User: Here is the target, an RNA-binding S4 domain-containing protein from Flavobacteriales: MRVDKYLWCIRVFKTRSISAAACKSGKVQVGGEQVKASFEVRAGQEISIRKGPIHFKWQVLSIPKNRVGPKLVEEYAVDRTDPMELEKLKLLQAAQTETRRNKLGRPTKKDRRDLDKFFD

And the starting antibody Fv: VH: EVQLVQSGPELKKPGASVKVSCKASGYTSTKFYINWVRQAPGQGLEWMGWIRMSTGKPTYADDFKGRFVFSLDTSVSTAYLQISSLKAEDTAVYYCERISAKSNWGQGTLVTVSS VL: DIQVTQSPSSLSASVGDRVTITCITSTDDNNAVNWYQQKPGKVPKLLISGDTTLQPGVPSRFSGSGSGTDFTLTISSLQPEDVATYYCLQFQPNLRTFGQGTKVEIK

This is the structural model for those sequences.
Amino acid sequence: MRVDKYLWCIRVFKTRSISAAACKSGKVQVGGEQVKASFEVRAGQEISIRKGPIHFKWQVLSIPKNRVGPKLVEEYAVDRTDPMELEKLKLLQAAQTETRRNKLGRPTKKDRRDLDKFFD
Amino acid sequence: EVQLVQSGPELKKPGASVKVSCKASGYTSTKFYINWVRQAPGQGLEWMGWIRMSTGKPTYADDFKGRFVFSLDTSVSTAYLQISSLKAEDTAVYYCERISAKSNWGQGTLVTVSS
Amino acid sequence: DIQVTQSPSSLSASVGDRVTITCITSTDDNNAVNWYQQKPGKVPKLLISGDTTLQPGVPSRFSGSGSGTDFTLTISSLQPEDVATYYCLQFQPNLRTFGQGTKVEIK
């Protein structure tokens, strides 16, 4: 399976197009090397992904047939992201929520869901 | 930093049971799994299986289906390996390994089975 | 049963030598391997994950490659601290299989 499809399947990227663009812009690496969108993923490989200021890392457990539901992601991949990157993510999410409150008052349920989707 | 601390060495007679603990110190996500690995004296590494911390579902290698039971207690961040009907050939060091951002290994637990 | 065979079973080399350890799997499942180092009297350590991914803190003289059934661990310039037994682990969805190990010594 192509790496751009795989990352979409495990919900790292919302769409195939966003995933392919991330590969083309050099945000996706395997073994410390940038990979093309067509790179074939194998079980056991570690994939590093930059989303904004955050560096994610996932290890492939198995190859799904298609995009999976959020609860099923952990059957196909294990999150190996550095805890410090996850802490940075929490701080950025908190800062964005504070900025939203200061501009528009209390955030709505939709605003919170949109923030979560952006960082998922 | 996450460390895995295993219970101390065990000396058992054939037919007895043993329960090895593997406690993760520090706060961690439950979105990882614990591997269990055996090493008999002077021998190589053997993968026994793993347990998924988020569900408590174990997976066993074929040679370890039966007398070997993986379990967990999430309230104390501890995985367990229980071995029943101990045999002399079960004499080994038993390791737990956590795979997350890093691969962390417990210090190993020597189980000696002799009559 | 999946079998994983390492070659050689042992080797002795001089400091500075290039060392290559081979891991051959009994099936072409298109799956990666991990490489572990176990120094005498120590716990195992993951060196390389997914054929090629060097783990944090592992010296750059270590590298991995391979595909299909043939995988290699290379030490570009053997150092005294590299005396250890090296294991490959074939990564499968519901199974892991260790090779028998390769003992590396200094001449």
């Amino acid at each position: 399976m192509r790496v751009d499809k795989y990352l979409w399947c495990i919900r790292v990227f919302k769409t195939r197009s966003i995933s392919a663009a991330a590969c083309k812009s050099g945000k996706v690496q395997v073994g410390g090397e940038q990979v093309k969108a067509s790179f074939e993923v194998r079980a056991g490989q570690e994939i590093s992904i930059r989303k904004g200021p955050i560096h994610f890392k996932w290890q492939v457990l198995s190859i799904p047939k298609n995009r999976v539901g959020p609860k099923l992601v952990e059957e196909y991949a294990v999150d190996r992201t550095d805890p410090m990157e996850l802490e940075k993510l929490k701080l950025l999410q908190a800062a964005q929520t504070e900025t939203r409150r200061n501009k528009l008052g209390r955030p709505t349920k939709k605003d919170r869901r949109d923030l979560d989707k952006f960082f998922d | 930093e996450v460390q895995l601390v295993q219970s101390g060495p065990e000396l058992k007679k054939p037919g007895a049971s043993v329960k090895v603990s593997c406690k993760a110190s520090g706060y961690t996500s439950t979105k990882f799994y614990i591997n269990w690995v055996r090493q008999a004296p002077g021998q190589g590494l053997e993968w026994m299986g793993w347990i998924r911390m988020s569900t408590g579902k174990p997976t066993y290698a074929d040679d370890f289906k039966g007398r070997f039971v993986f379990s967990l207690d999430t309230s104390v961040s501890t995985a367990y390996l229980q071995i029943s009907s101990l045999k002399a050939e079960d004499t080994a060091v038993y390791y737990c390994e956590r795979i997350s951002a890093k691969s962390n290994w417990g210090q190993g637990t020597l189980v000696t089975v002799s009559s | 049963d999946i079998q994983v065979t390492q070659s050689p079973s042992s080797l002795s080399a001089s400091v500075g030598d290039r060392v290559t350890i081979t891991c051959i799997t009994s099936t072409d499942d298109n799956n990666a391997v991990n490489w572990y180092q176990q120094k005498p009297g120590k716990v195992p350590k993951l060196l390389i994950s997914g054929d090629t991914t060097l783990q944090p803190g592992v010296p750059s003289r270590f590298s991995g490659s391979g595909s299909g059934t043939d995988f290699t661990l290379t030490i570009s310039s053997l150092q005294p601290e590299d005396v250890a037994t090296y294991y490959c682990l074939q990564f499968q969805p519901n199974l892991r299989t260790f090779g028998q190990g390769t003992k590396v010594e200094i001449k």

How does it sit?

Reply: The light chain covers target Arg42 to Glu46 and Gln59, with L:Ala32 and L:Gly50 hydrogen-bonding backbone to backbone with Ala43 and Gly44. The heavy chain reaches Leu61, Glu74, Val78, Arg80 and Pro83. H: and L: mark heavy and light residues, numbered sequentially along each chain; unprefixed residues are the target's. All structures and outcomes here are computed, and only experiments could confirm them.

User: What happens with H:Arg52 to Met, H:Ser54 to His, H:Ile99 to Glu and H:Ser103 to Tyr?

Reply: This mutant scores below the starting design. H:Arg52 and H:Ser54 give up their hydrogen bonds to Glu74, with the methionine resting on Glu75 and the histidine grazing Leu72. H:Glu99 puts a charge against nonpolar Leu61, and H:Tyr103 finds no lasting partner. The pose also shifts, so no single cause stands out.

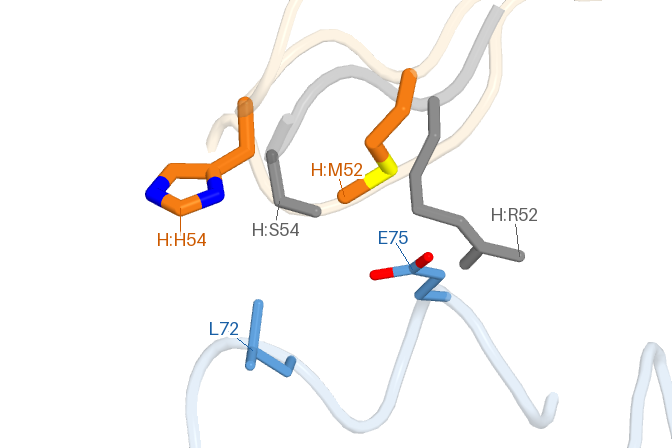
H:Arg52 to Met and H:Ser54 to His near Leu72 and Glu75, with the old binder overlaid on the new pose, old side chains gray, new ones orange and target residues blue. Dashes in these pictures mark polar contacts in a single prediction; the text goes by what most predictions agree on, which may be fewer bonds.

User: What about L:Gly50 to Trp?

Reply: It is expected to be a much weaker binder, and it has no reliable pose. The glycine lies close enough to bond with Gly44's backbone, which probably leaves no room for an indole ring.

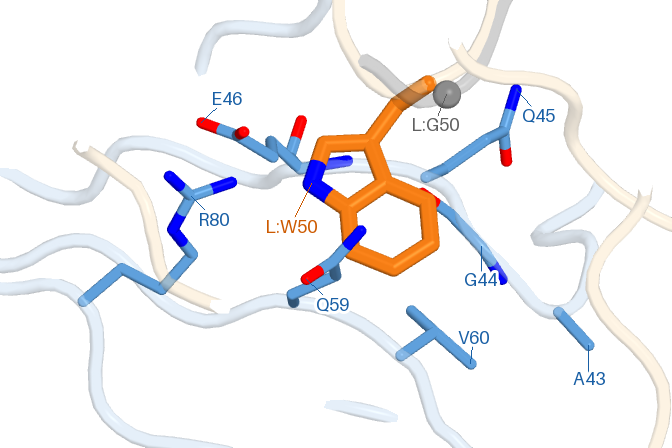
L:Gly50 to Trp, overlaid on the earlier pose near Gly44, Glu46 and Gln59.

User: And H:Ala101 to Phe, L:Ala32 to Leu, L:Gly50 to Ser and L:Phe91 to Leu?

Reply: The combination scores below the start. H:Phe101 spreads across Arg80 to Pro83, but L:Leu32 loses the backbone bond to Ala43, and L:Leu91 keeps Gly44 while letting go of Ala43 and Gln59. L:Ser50 still bonds to Gly44. The light-chain losses may outweigh the added packing.

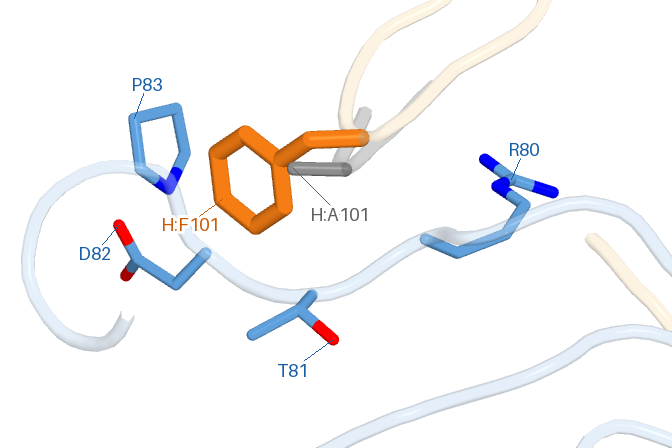
H:Ala101 to Phe beside Arg80, Thr81, Asp82 and Pro83.

User: How about L:Gly50 to Ser with L:Arg96 to Pro?

Reply: That pair scores far below the start. The serine bonds to the backbone of Glu46 instead of Gly44, and the proline loses arginine's faint contact with Leu61. Elsewhere, L:Gln55's hydrogen bond to Arg80 disappears. Crowding at L:50 or a proline-distorted loop could be responsible.

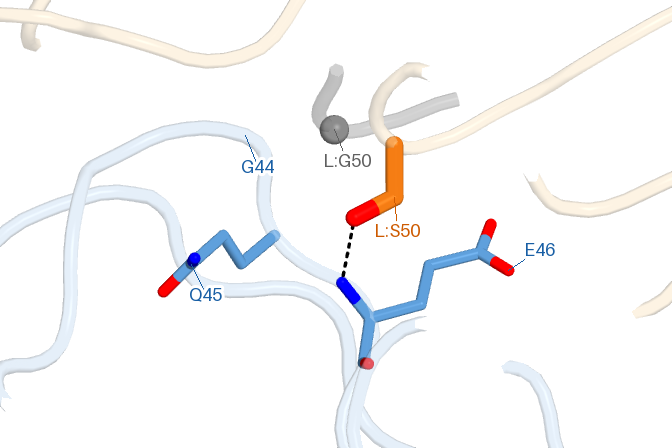
L:Gly50 to Ser beside Gly44, Gln45 and Glu46.

User: What does H:Ala101 to Pro do?

Reply: This mutant is expected to be a stronger binder and becomes the working design. Proline keeps alanine's contact with Pro83 and adds packing on Arg80. Backbone bonding to Arg80 passes from H:Ser100 to H:Ile99 and H:Pro101, and H:Arg52 gains a salt bridge with Glu74. The rigid ring plausibly holds the loop in a shape that fits.

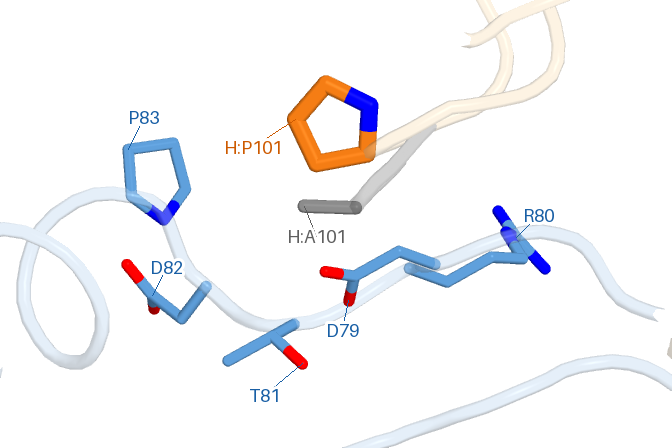
H:Ala101 to Pro beside the stretch from Asp79 to Pro83.

User: And H:Ser54 to His, L:Ser49 to Gly, L:Thr52 to Leu and L:Phe91 to Met?

Reply: The result scores far below the working design, with no dependable pose. The mutations remove the hydroxyls that bond to Glu74 and Glu46, and the ring covering Ala43, Gly44 and Gln59. L:Thr52 only brushes Gly31 beforehand. Which change matters most is unclear.

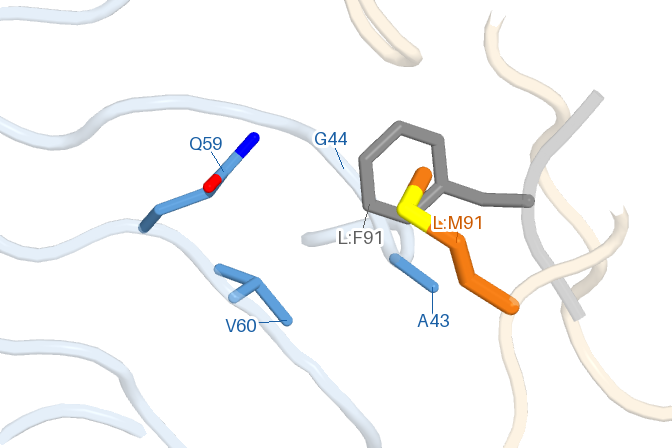
L:Phe91 to Met with Ala43, Gly44, Gln59 and Val60.

User: What of H:Arg52 to Ile, L:Asp29 to Asn, L:Gln55 to Glu and L:Arg96 to Leu?

Reply: Together they score above the working design, and all are carried forward. L:Glu55 turns a hydrogen bond with Arg80 into a salt bridge, despite the like charge of nearby Glu46. H:Ile52 packs on Glu74 and Glu75 without arginine's salt bridges, while H:Lys57 now pairs with Glu75. L:Asn29 just reaches Arg42, and L:Leu96 has no steady contact. The new charge pairs may help, though L:Asp51's bridge to Arg42 and L:Gly50's bond to Gly44 are lost.

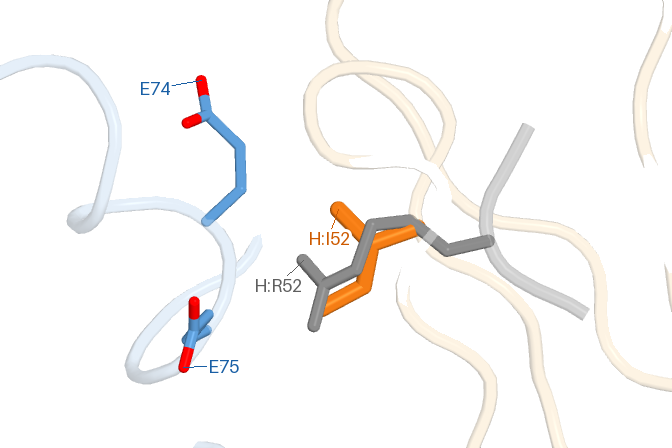
H:Arg52 to Ile beside Glu74 and Glu75.

User: How does H:Tyr33 to Phe with L:Phe91 to Asn fare?

Reply: A much weaker binder is expected, and no trustworthy pose emerges. Phenylalanine keeps a ring that could cover Leu61 and Val78 as tyrosine does. Small, polar asparagine seems the likelier problem, since it replaces a broad surface against Ala43, Gly44 and Gln59, but neither mutation is isolated.

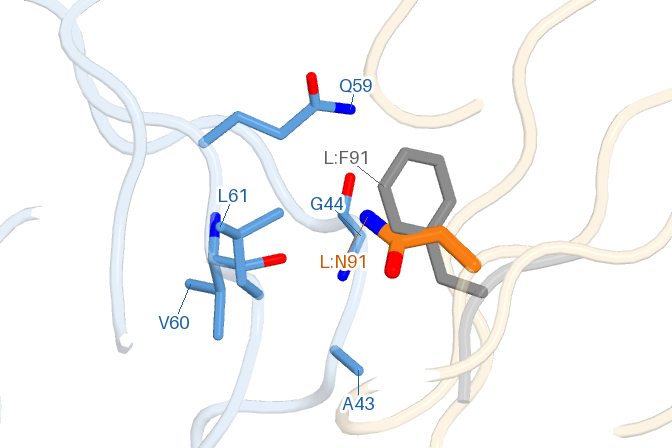
L:Phe91 to Asn, overlaid on the earlier pose near Ala43, Gly44 and Gln59.

User: And H:Tyr33 to Asp with L:Gly50 to Tyr?

Reply: This mutant scores far below the working design and cannot be placed with confidence. Aspartate would bring a charge to nonpolar Leu61 and Val78, while tyrosine would crowd the spot where glycine skims Gly44, Glu46 and Gln59. Either could be enough.

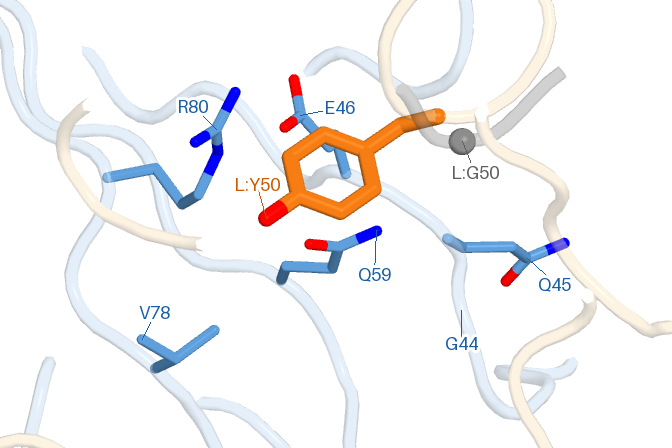
L:Gly50 to Tyr, overlaid on the earlier pose near Gly44, Glu46 and Gln59.

User: What about H:Tyr33 to Phe with L:Ser49 to Phe?

Reply: It is expected to be a much weaker binder. H:Phe33 preserves the packing on Leu61 and Val78. L:Phe49 lies against Glu46 and Arg80 but cannot make serine's hydrogen bonds to Glu46 and Gln59, and L:Asn34 and L:Thr53 lose their bonds to that pair too. Disruption of this network may contribute, although bonds to Arg42 and Gly44 return.

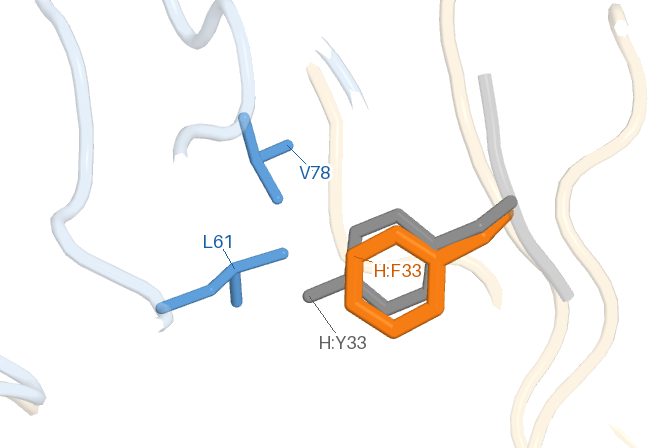
H:Tyr33 to Phe beside Leu61 and Val78.

User: And H:Tyr33 to Leu with H:Ser100 to Gly?

Reply: This pair scores above the working design and replaces it. Leucine keeps a nonpolar contact with Leu61 but leaves Val78. Glycine exchanges serine's bond to the Asp79 backbone for its own backbone bond to Arg80, and L:Ser49 also reaches Arg80. Smaller side chains may let the binder settle better, though the credit cannot be divided.

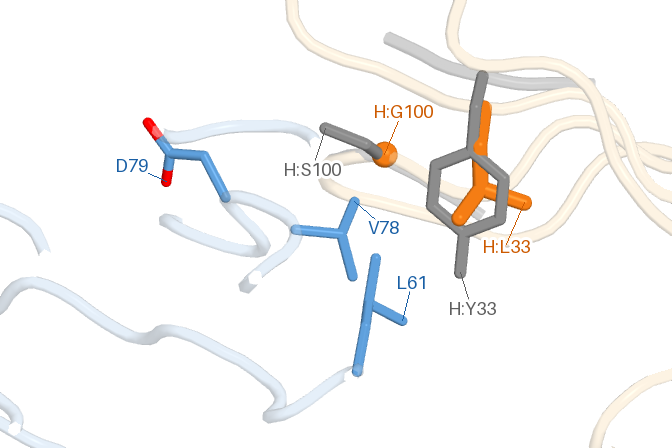
H:Tyr33 to Leu and H:Ser100 to Gly near Leu61, Val78 and Asp79.

User: What does L:Ser49 to Trp do?

Reply: It scores about level with the working design, which stays. Serine's hydrogen bonds to Glu46, Gln59 and Arg80 give way to packing on those residues and Lys57, and L:Glu55 is no longer close to Glu46. These effects seem to balance. Neither bulk nor the loss of serine's bonds alone therefore explains the phenylalanine mutant's result.

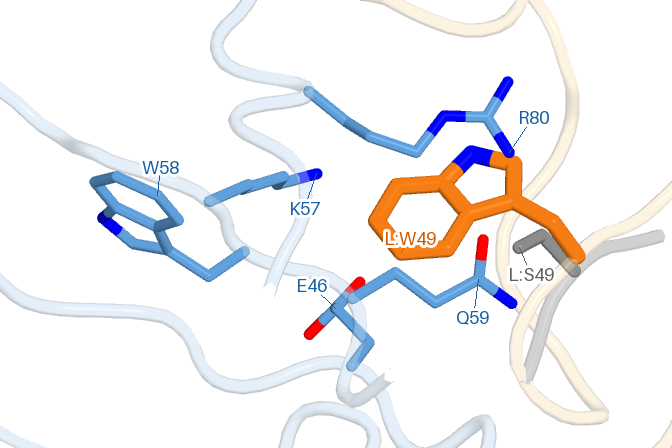
L:Ser49 to Trp among Glu46, Lys57, Gln59 and Arg80.

User: And L:Thr53 to Asp?

Reply: Predicted binding is essentially unchanged, so threonine stays. Aspartate gains a salt bridge with Lys57 but swaps a hydrogen bond to Glu46 for a like-charge approach, which probably cancels the gain.

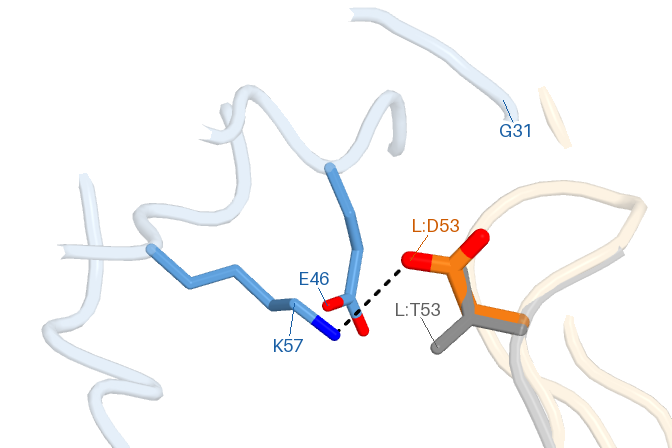
L:Thr53 to Asp with Gly31, Glu46 and Lys57.

User: How about L:Pro93 to Thr?

Reply: The mutant scores about the same and is not kept. Threonine holds Ser62 but loses Ala43, and backbone bonds from L:Asn29 to Arg42 and L:Asn94 to Leu61 vanish. The contacts do not explain why this costs so little.

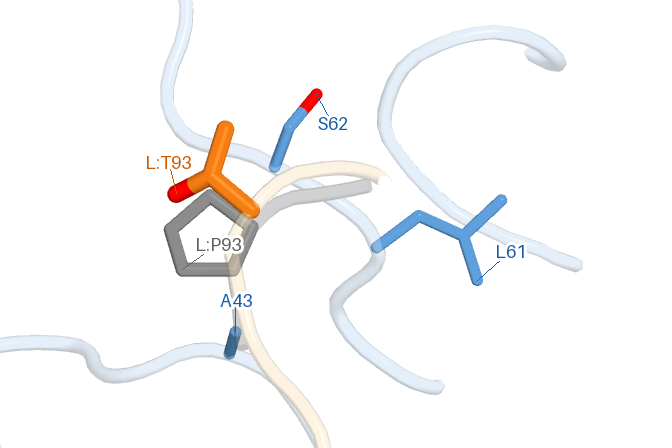
L:Pro93 to Thr near Ala43, Leu61 and Ser62.

User: And H:Gly100 to Tyr?

Reply: A weaker binder is expected. Tyrosine packs on Val78 and Asp79, while backbone bonding to Arg80 moves to H:Ile99 and H:Pro101, and L:Ser49 loses its bond to Gln59. The ring may force a less favorable fit despite its added contact.

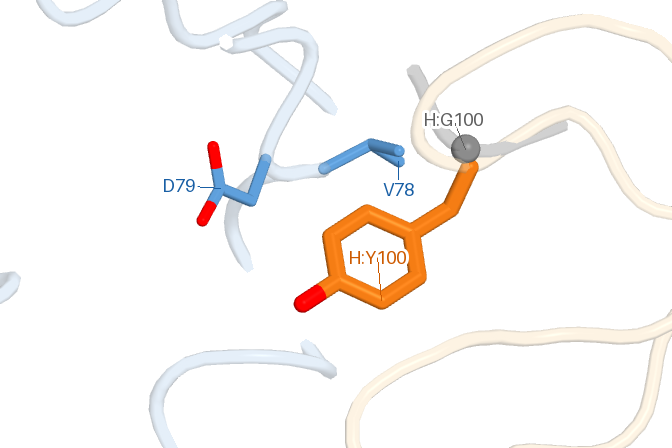
H:Gly100 to Tyr beside Val78 and Asp79.

User: Which design comes out best, and what does this target want?

Reply: The best carries H:Leu33, H:Ile52, H:Gly100, H:Pro101, L:Asn29, L:Glu55 and L:Leu96. It scores far above the start, with a confidently predicted interface.

Its sequence is: VH: EVQLVQSGPELKKPGASVKVSCKASGYTSTKFLINWVRQAPGQGLEWMGWIIMSTGKPTYADDFKGRFVFSLDTSVSTAYLQISSLKAEDTAVYYCERIGPKSNWGQGTLVTVSS VL: DIQVTQSPSSLSASVGDRVTITCITSTDNNNAVNWYQQKPGKVPKLLISGDTTLEPGVPSRFSGSGSGTDFTLTISSLQPEDVATYYCLQFQPNLLTFGQGTKVEIK

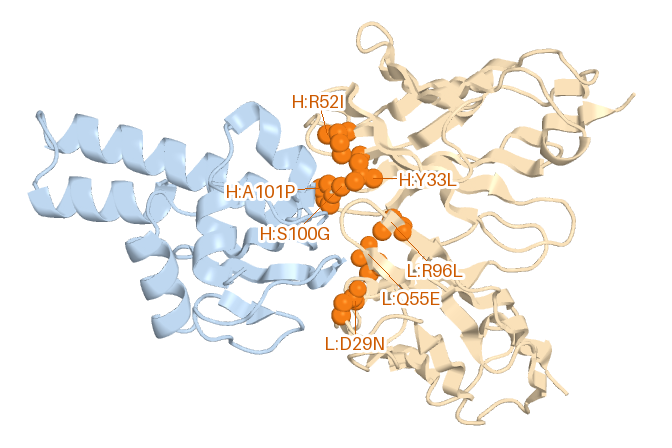
The whole final complex, target pale blue and binder pale orange, with side chains that differ from the start as orange spheres.

The predictions favor a close fit along target Ala43 to Glu46, with glycine at L:50 and, less certainly, alanine at L:32 and phenylalanine at L:91. They favor H:Gly100 bonding to Arg80 and H:Pro101 resting on Pro83. Leu61 suits nonpolar partners such as H:Leu33 and H:Trp50.

The best design also sets H:Ile52 against Glu74 and pairs opposite charges, L:Glu55 with Arg80 and H:Lys57 with Glu75, though their separate contributions are unknown. L:Asn34, L:Ser49 and L:Thr53 supply hydrogen bonds around Glu46 and Gln59. There is some latitude, since tryptophan at L:49, aspartate at L:53 and threonine at L:93 are each tolerated.

The predictions argue most clearly against large rings at L:50 and H:100. Replacing L:Phe91, or placing a charge at H:33, is also suspect, though both appear only alongside other mutations.